Designing a minibinder for a DUF982 domain-containing protein from Labrys

Target sequence: MHIHFWTRPVELRTYLGDLRRITSTEEAVKFLLMNWPLTAHGQPMRGQQRFVMAIRNATSVDDARSTFIEACMSIGLQVIEGS

Starting binder sequence: SEIEKYKKKLIKLFEKFDKLLEEAEKAILKMIKNGKSPKEIKKKRKIYADKMAKVLDEVDEVLIELIKTLNPTEDEAKKFVDAVFDEYEEAQAN

A model of the two together, with the target as the first chain:
């Protein structure tokens, strides 16, 4: 098994205020699966699968990391390190 | 053809993922309306996240089989998966 570690981790703040440090593509995918927001109006979360698939299938760890940051910003999470 | 077979398998998995997402949204929003605790909601989210992760594992299994059968490079196989997903997403938008 090859884990795609990032040389520059991403630090972010969750909804509850906890600091989280994401260090790999695999960790990023798991984070988005657990933390994608439910819309207040029941709107389908259309971006989740696209972002998760884009991150998982990225050809480089830098692209995966950048896409993860984009996903976090799209759902309103504060990216502290890595922006 | 072998390519069309893999394309059909992938599309079904993408549909399965989106169906799980819809089910999760409905279930979690109902729990919120019923005043369930954050801990109970987190447990329910984990159940769905684990199911969705299994779907992603099945996509990997299709990718592995595609590589064994057609002998593309890993990058070529990933690009194929990406192209099928883009086609799936366009079909959903129309």
């Amino acid at each position: 098994m090859h884990i795609h570690f990032w040389t520059r981790p991403v630090e972010l703040r969750t909804y509850l205020g906890d600091l989280r440090r994401i260090t790999s593509t695999e960790e990023a995918v798991k984070f988005l699966l657990m933390n994608w927001p439910l819309t207040a109006h029941g709107q389908p979360m259309r971006g989740q699968q696209r972002f998760v698939m884009a991150i998982r299938n990225a050809t480089s760890v830098d692209d995966a990391r950048s896409t993860f940051i984009e996903a976090c910003m799209s759902i309103g999470l504060q990216v502290i390190e890595g922006s | 053809s072998e390519i069309e077979k893999y394309k059909k398998k992938l599309i079904k998995l993408f549909e399965k993922f989106d169906k799980l997402l819809e089910e999760a949204e409905k279930a979690i929003l109902k729990m919120i309306k019923n005043g369930k605790s954050p801990k109970e909601i987190k447990k329910k989210r984990k159940i769905y996240a684990d199911k969705m992760a299994k779907v992603l594992d099945e996509v990997d299994e299709v990718l592995i089989e595609l590589i064994k059968t057609l002998n593309p490079t890993e990058d070529e196989a990933k690009k194929f998966v990406d192209a099928v997903f883009d086609e799936y997403e366009e079909a959903q938008a129309n």

All structures and binding outcomes here are computational predictions, and none has been measured.

1. The starting design serves as the current lead. This variant puts phenylalanine in place of its Met52, serine in place of Phe85 and phenylalanine in place of Tyr88. Met52 touches the target's Leu33, Phe85 lies against its Gln49, Arg50 and Met53, and Tyr88 grazes Gln49. The variant is predicted to bind worse. Phe52 keeps the Leu33 contact and Phe88 stays peripheral, but Ser85 reaches only Arg50, and the binder's Asp18 loses its hydrogen bond to Gln49. Serine may be too small to cover this patch.

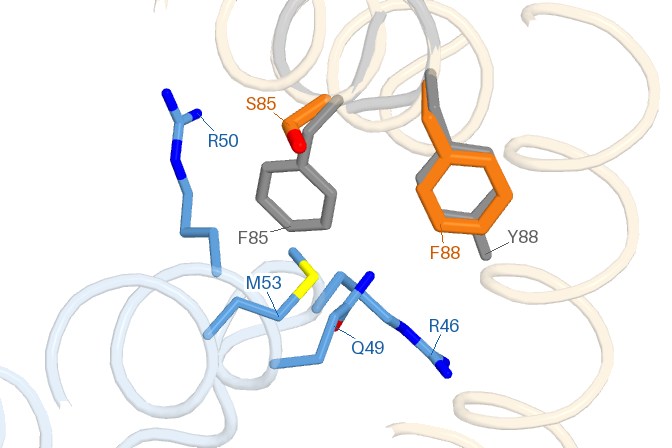
Serine in place of Phe85 and phenylalanine in place of Tyr88 near target Arg46, Gln49, Arg50 and Met53, with the old binder overlaid on the new pose, old side chains gray, new ones orange and target residues blue. Throughout, dashed lines are the polar contacts of just the one model drawn; some don't hold up in repeat predictions, and the text doesn't count them.

2. Glutamate goes in place of Leu21, and tryptophan in place of both Phe85 and Glu89. Leu21 rests on the target's Met45 and Gln48, while the other two share its Arg50. By the model, binding is far less likely. No reliable complex emerges, so new contacts cannot be read. Burying a charge at 21 and crowding Arg50 with bulky rings are both plausible causes.

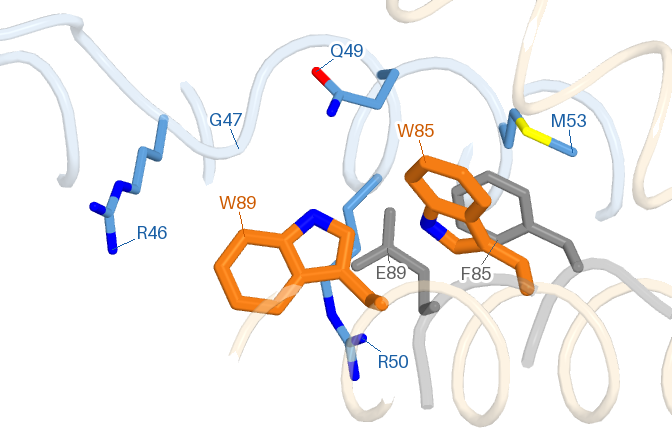
Tryptophan in place of Phe85 and Glu89, near target Arg46, Gln49, Arg50 and Met53.

3. The variant has tyrosine in place of Val59, which brushes the target's Met53, and glutamate in place of Phe85, which covers Gln49, Arg50 and Met53. It is predicted to bind far worse, and its placement is uncertain. Although glutamate could pair with Arg50, it would probably be a poor partner for nonpolar Met53. The larger side chain at 59 may also be responsible.

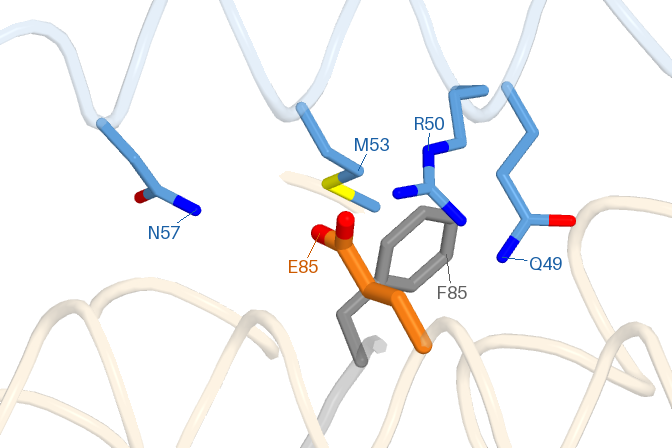
Glutamate in place of Phe85, near target Gln49, Arg50, Met53 and Asn57.

4. Leucine is put in place of Phe17, which contacts the target's Leu33 and Gln49, and histidine in place of Lys78, at the fringe of its Asn57 and Ala58. Predicted binding is far worse, with no dependable pose. Leucine is hydrophobic but may not fill the space of the ring, though its effect cannot be separated from the histidine's.

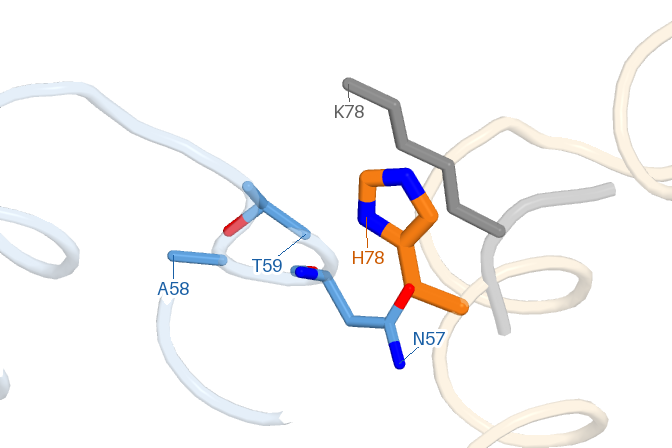
Histidine in place of Lys78, near target Asn57, Ala58 and Thr59.

5. Asparagine in place of Phe17 is paired with glycine in place of Asp60. Phe17 sits against the target's Leu33 and Gln49, and Asp60 forms a salt bridge with its Arg56. The model finds this variant far less likely to bind and cannot place it with confidence. Losing a nonpolar ring, losing a charge pair or loosening the helix with glycine could each account for that.

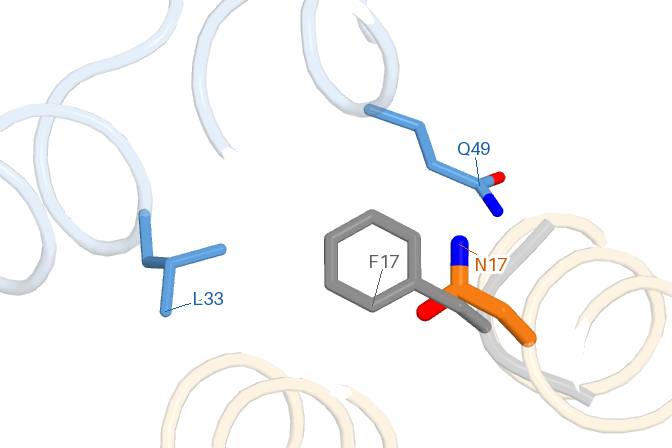
Asparagine in place of Phe17, near target Leu33 and Gln49.

6. Here arginine stands in place of Met52, a contact for the target's Leu33, and leucine in place of Phe85, on its Gln49, Arg50 and Met53. Predicted binding is about the same, and the current lead stays. Leu85 keeps all of the ring's partners, suggesting that the site does not need an aromatic. Arg52 hydrogen-bonds to the target's Gln48 and Leu33 backbone, a gain perhaps offset as the binder's Arg45 loses its bond to the Met34 backbone.

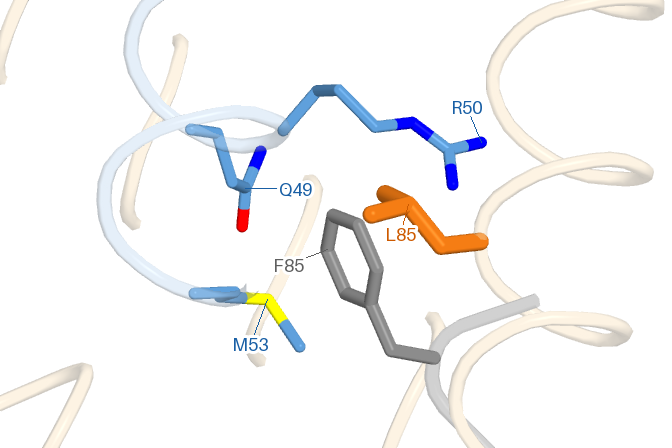
Leucine in place of Phe85, near target Gln49, Arg50 and Met53.

7. The substitutions are arginine in place of Leu13, arginine in place of Lys26 and glycine in place of Pro72, a loop residue. None of the old residues touches the target consistently. The variant is predicted to bind better and becomes the current lead, carrying all three forward. The new residues make no steady contact either, and the binder's Phe85 slips off the target's Met53. The contacts do not explain the gain.

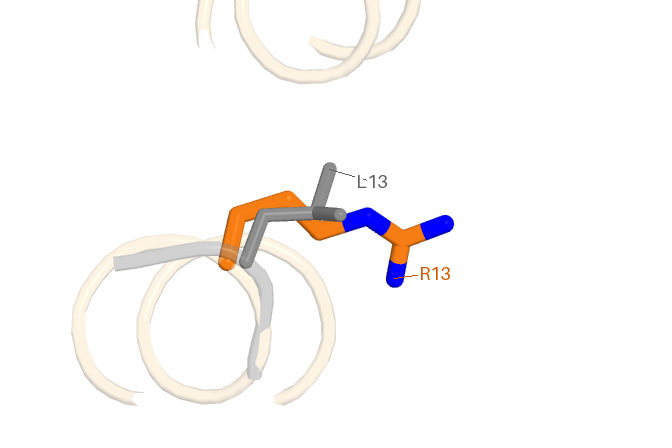
Arginine in place of Leu13, with no target residue close enough to be drawn.

8. Aspartate goes in place of Glu25, which now rests on the target's Thr39, and leucine in place of Ala49, which nestles against its Leu33 and Met34. The model makes binding far less likely and offers no trustworthy pose. An alanine at such a contact may leave little room for a larger side chain, although aspartate could also suit the target's loop poorly.

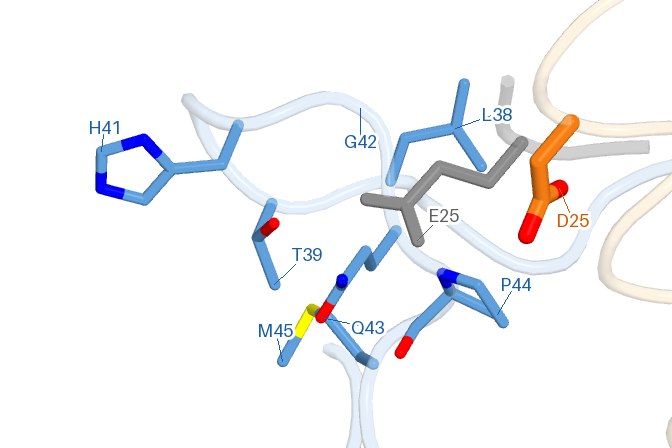
Aspartate in place of Glu25, near target Leu38, Thr39, Gly42 and Pro44.

9. This variant has proline in place of Glu25, isoleucine in place of Leu56 and glutamate in place of Leu63. On the target, the old residues respectively touch Thr39, lie against Val52 and Arg56, and graze Asn57. Predicted binding is essentially unchanged, so the current lead is kept. Pro25 meets Pro44, Ile56 retains leucine's partners, and Glu63 forms a salt bridge with Arg56. Losses may cancel these gains, as the binder's Asp18 no longer bonds to Gln49 and its Arg45 stops resting on Met34.

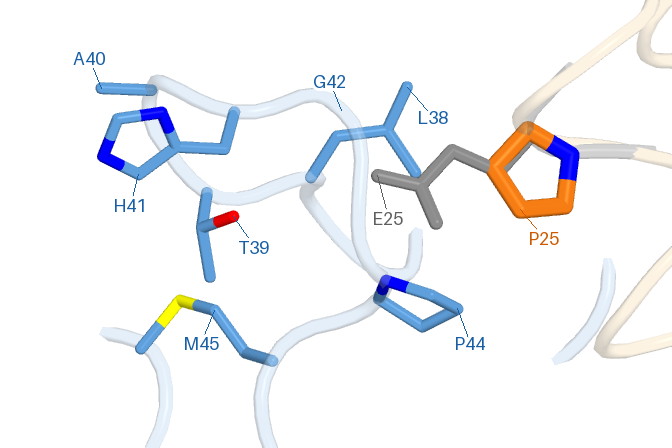
Proline in place of Glu25, near target Leu38, Thr39, Gly42 and Pro44.

10. Tryptophan is put in place of Phe14, and leucine in place of Glu22. Phe14 touches the target's Met53 and makes a backbone hydrogen bond with its Gln49, while Glu22 has no steady partner. The variant is predicted to bind far worse. Trp14 still reaches Met53 and Leu22 finds the target's Met45, but Gln49 loses its bonds to both position 14 and the binder's Asp18. The larger ring may disturb the fit around Gln49.

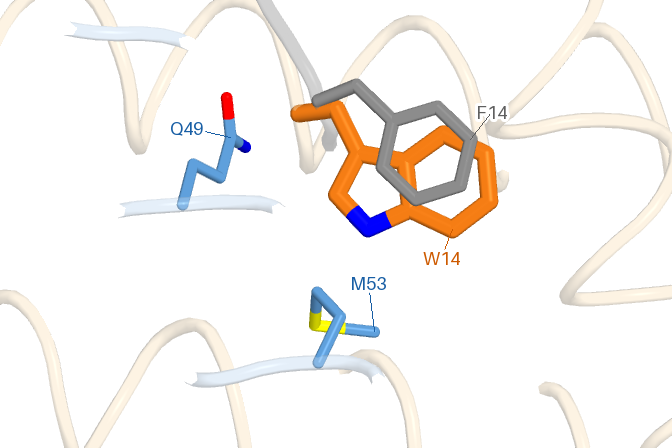
Tryptophan in place of Phe14, near target Gln49 and Met53.

11. Leucine in place of Phe14, the partner of the target's Gln49 and Met53, comes with glutamate in place of Lys46, which lies on its Met34. Binding is far less likely, by the model. Glu46 keeps Met34 and gains a salt bridge with the target's Lys30. However, Leu14 merely rests on Gln49, without the hydrogen bond or the Met53 contact, and the binder's Arg45 loses its bond to the Trp36 backbone. These losses appear to outweigh the new charge pair.

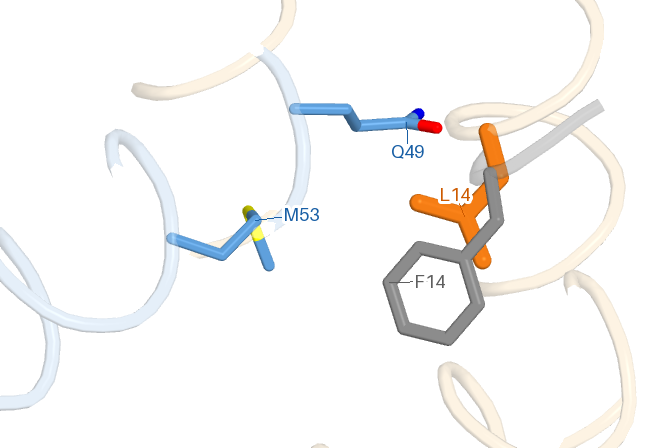
Leucine in place of Phe14, near target Gln49 and Met53.

12. Tryptophan in place of Phe14, beside the target's Gln49 and Met53, is now combined with threonine in place of Ile28, which touches its Leu38. The prediction is for far worse binding. Trp14 again keeps Met53 without the Gln49 bond, and the smaller Thr28 only skims Leu38. A similar result with different accompanying substitutions casts suspicion on the tryptophan, without isolating it.

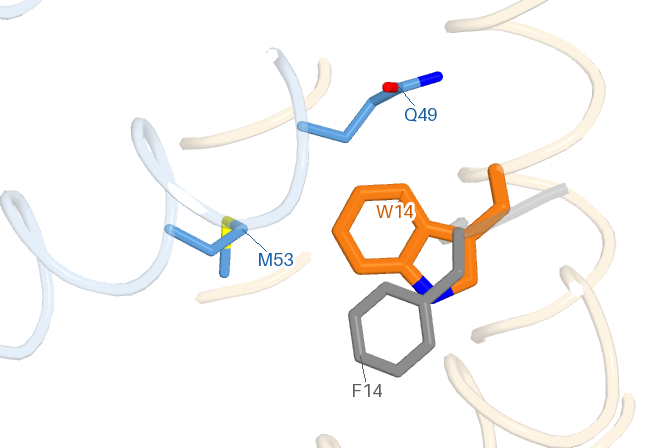
Tryptophan in place of Phe14, near target Gln49 and Met53.

13. The variant puts alanine in place of Glu22, which has no steady contact, and leucine in place of Phe85, which now touches only the target's Gln49 and Arg50. It is predicted to bind better, and both substitutions enter the current lead. Ala22 grazes the target's Pro44, and Leu85 adds Met53, although the binder's Phe14 loses that residue and its Asp82 loses a bond to Asn57. Leucine may fit the patch well, but it brought no net gain in variant 6, so alanine may share the credit.

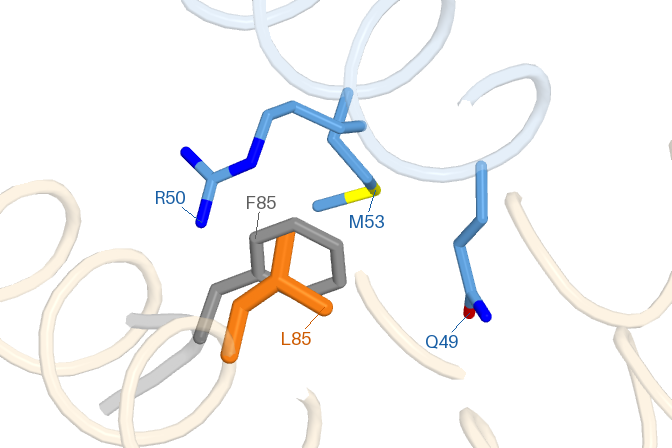
Leucine in place of Phe85, near target Gln49, Arg50 and Met53.

14. Serine goes in place of Glu25, and aspartate in place of Glu87. In the current lead, Glu25 touches the target's Leu38 and Pro44 and hydrogen-bonds to its Thr39, while Glu87 has no steady partner. The model rates the variant more likely to bind, making it the current lead. Ser25 keeps only Pro44, Asp87 stays clear of the target, and the binder's Leu29 gains the target's Gly42. A small, uncharged residue may let this loop settle against the helix.

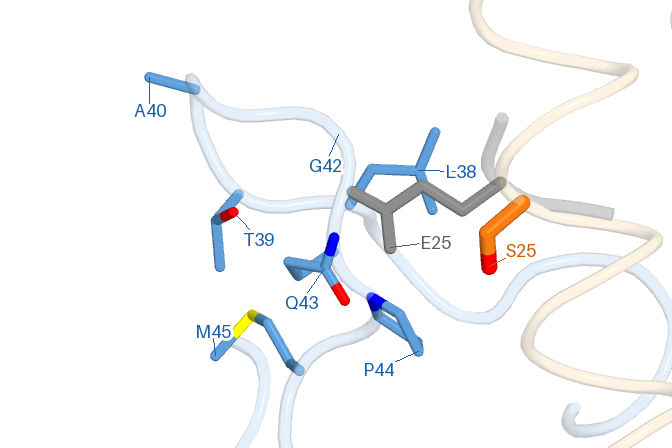
Serine in place of Glu25, near target Leu38, Thr39, Gly42 and Pro44.

15. Arginine is put in place of Lys42, and asparagine in place of Glu89. Lys42 rests on the target's Met34, near the like charge of its Arg20, and Glu89 lies along its Arg50 in a salt bridge. The variant is predicted to bind worse. Arg42 only brushes Met34, Asn89 hardly reaches Arg50, and the binder's Leu85 loses Arg50 too. Short, neutral asparagine probably cannot hold that arginine as glutamate does.

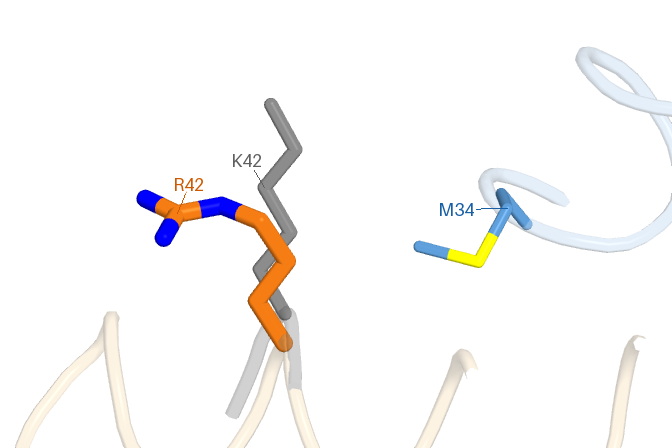
Arginine in place of Lys42, near target Met34.

16. Histidine in place of Lys78 accompanies asparagine in place of Glu89. Lys78 now touches the target's Asn57 and bonds to its backbone, while Glu89 pairs with Arg50. By the model, this variant is far less likely to bind. His78 preserves the lysine's contacts, but the salt bridge and Leu85's contact with Arg50 vanish again. That repeated loss points to position 89, though the contacts do not explain why the drop is larger here.

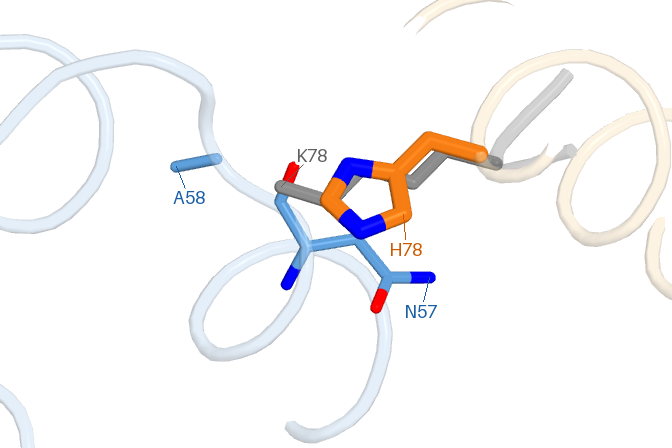
Histidine in place of Lys78, near target Asn57 and Ala58.

17. This variant has histidine in place of Arg13 and methionine in place of both Phe14 and Leu85. Arg13 grazes the target's Gln49, Phe14 touches and bonds to it, and Leu85 covers Gln49, Arg50 and Met53. Predicted binding is worse, and the current lead stands. All three positions keep their contacts and Met14 adds Met53, but the binder's Ser25 leaves Pro44 and its Glu89 lies less closely on Arg50. Flexible methionines may hold the helices less firmly.

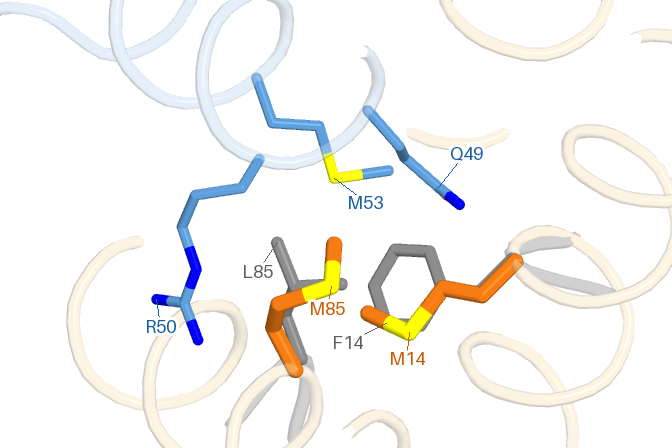
Methionine in place of Leu85 and Phe14, near target Gln49, Arg50 and Met53.

The best design is variant 14, which has a confidently modelled interface and is predicted to bind far better than the start. It carries Arg13, Ala22, Ser25, Arg26, Gly72, Leu85 and Asp87.

Final binder sequence: SEIEKYKKKLIKRFEKFDKLLAEASRAILKMIKNGKSPKEIKKKRKIYADKMAKVLDEVDEVLIELIKTLNGTEDEAKKFVDAVLDDYEEAQAN

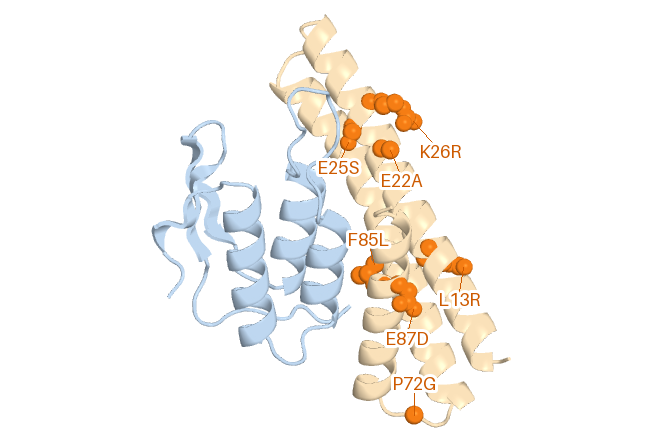
The final complex, with the target pale blue, the binder pale orange and the side chains that differ from the start as orange spheres.

The predictions favor nonpolar cover for the target's Leu33, Met34 and the helical stretch from Gln48 to Met53. The binder provides it with phenylalanine at 14 and 17, leucine at 21, 56 and 85, methionine at 52, valine at 59 and a small alanine at 49. Hydrogen bonds run from Asp18 and the backbone at 14 to the target's Gln49, from Arg45 to its Met34 and Trp36 backbone, and from Lys78 to its Asn57 backbone. The favored designs meet the target's arginines with acidic side chains: Asp57 and Asp60 for Arg56, and Asp86 and Glu89 for Arg50. Beside the target's Pro44, they favor small, uncharged residues at binder positions 22 and 25.

Since every variant combines substitutions, the cautions are tentative. The predictions argue against replacing either phenylalanine, putting a polar residue or tryptophan at 85, removing the charge at 89, placing histidine at 78, charging position 21 or enlarging position 49. They also give little reason to add a salt bridge at the cost of existing packing and hydrogen bonds.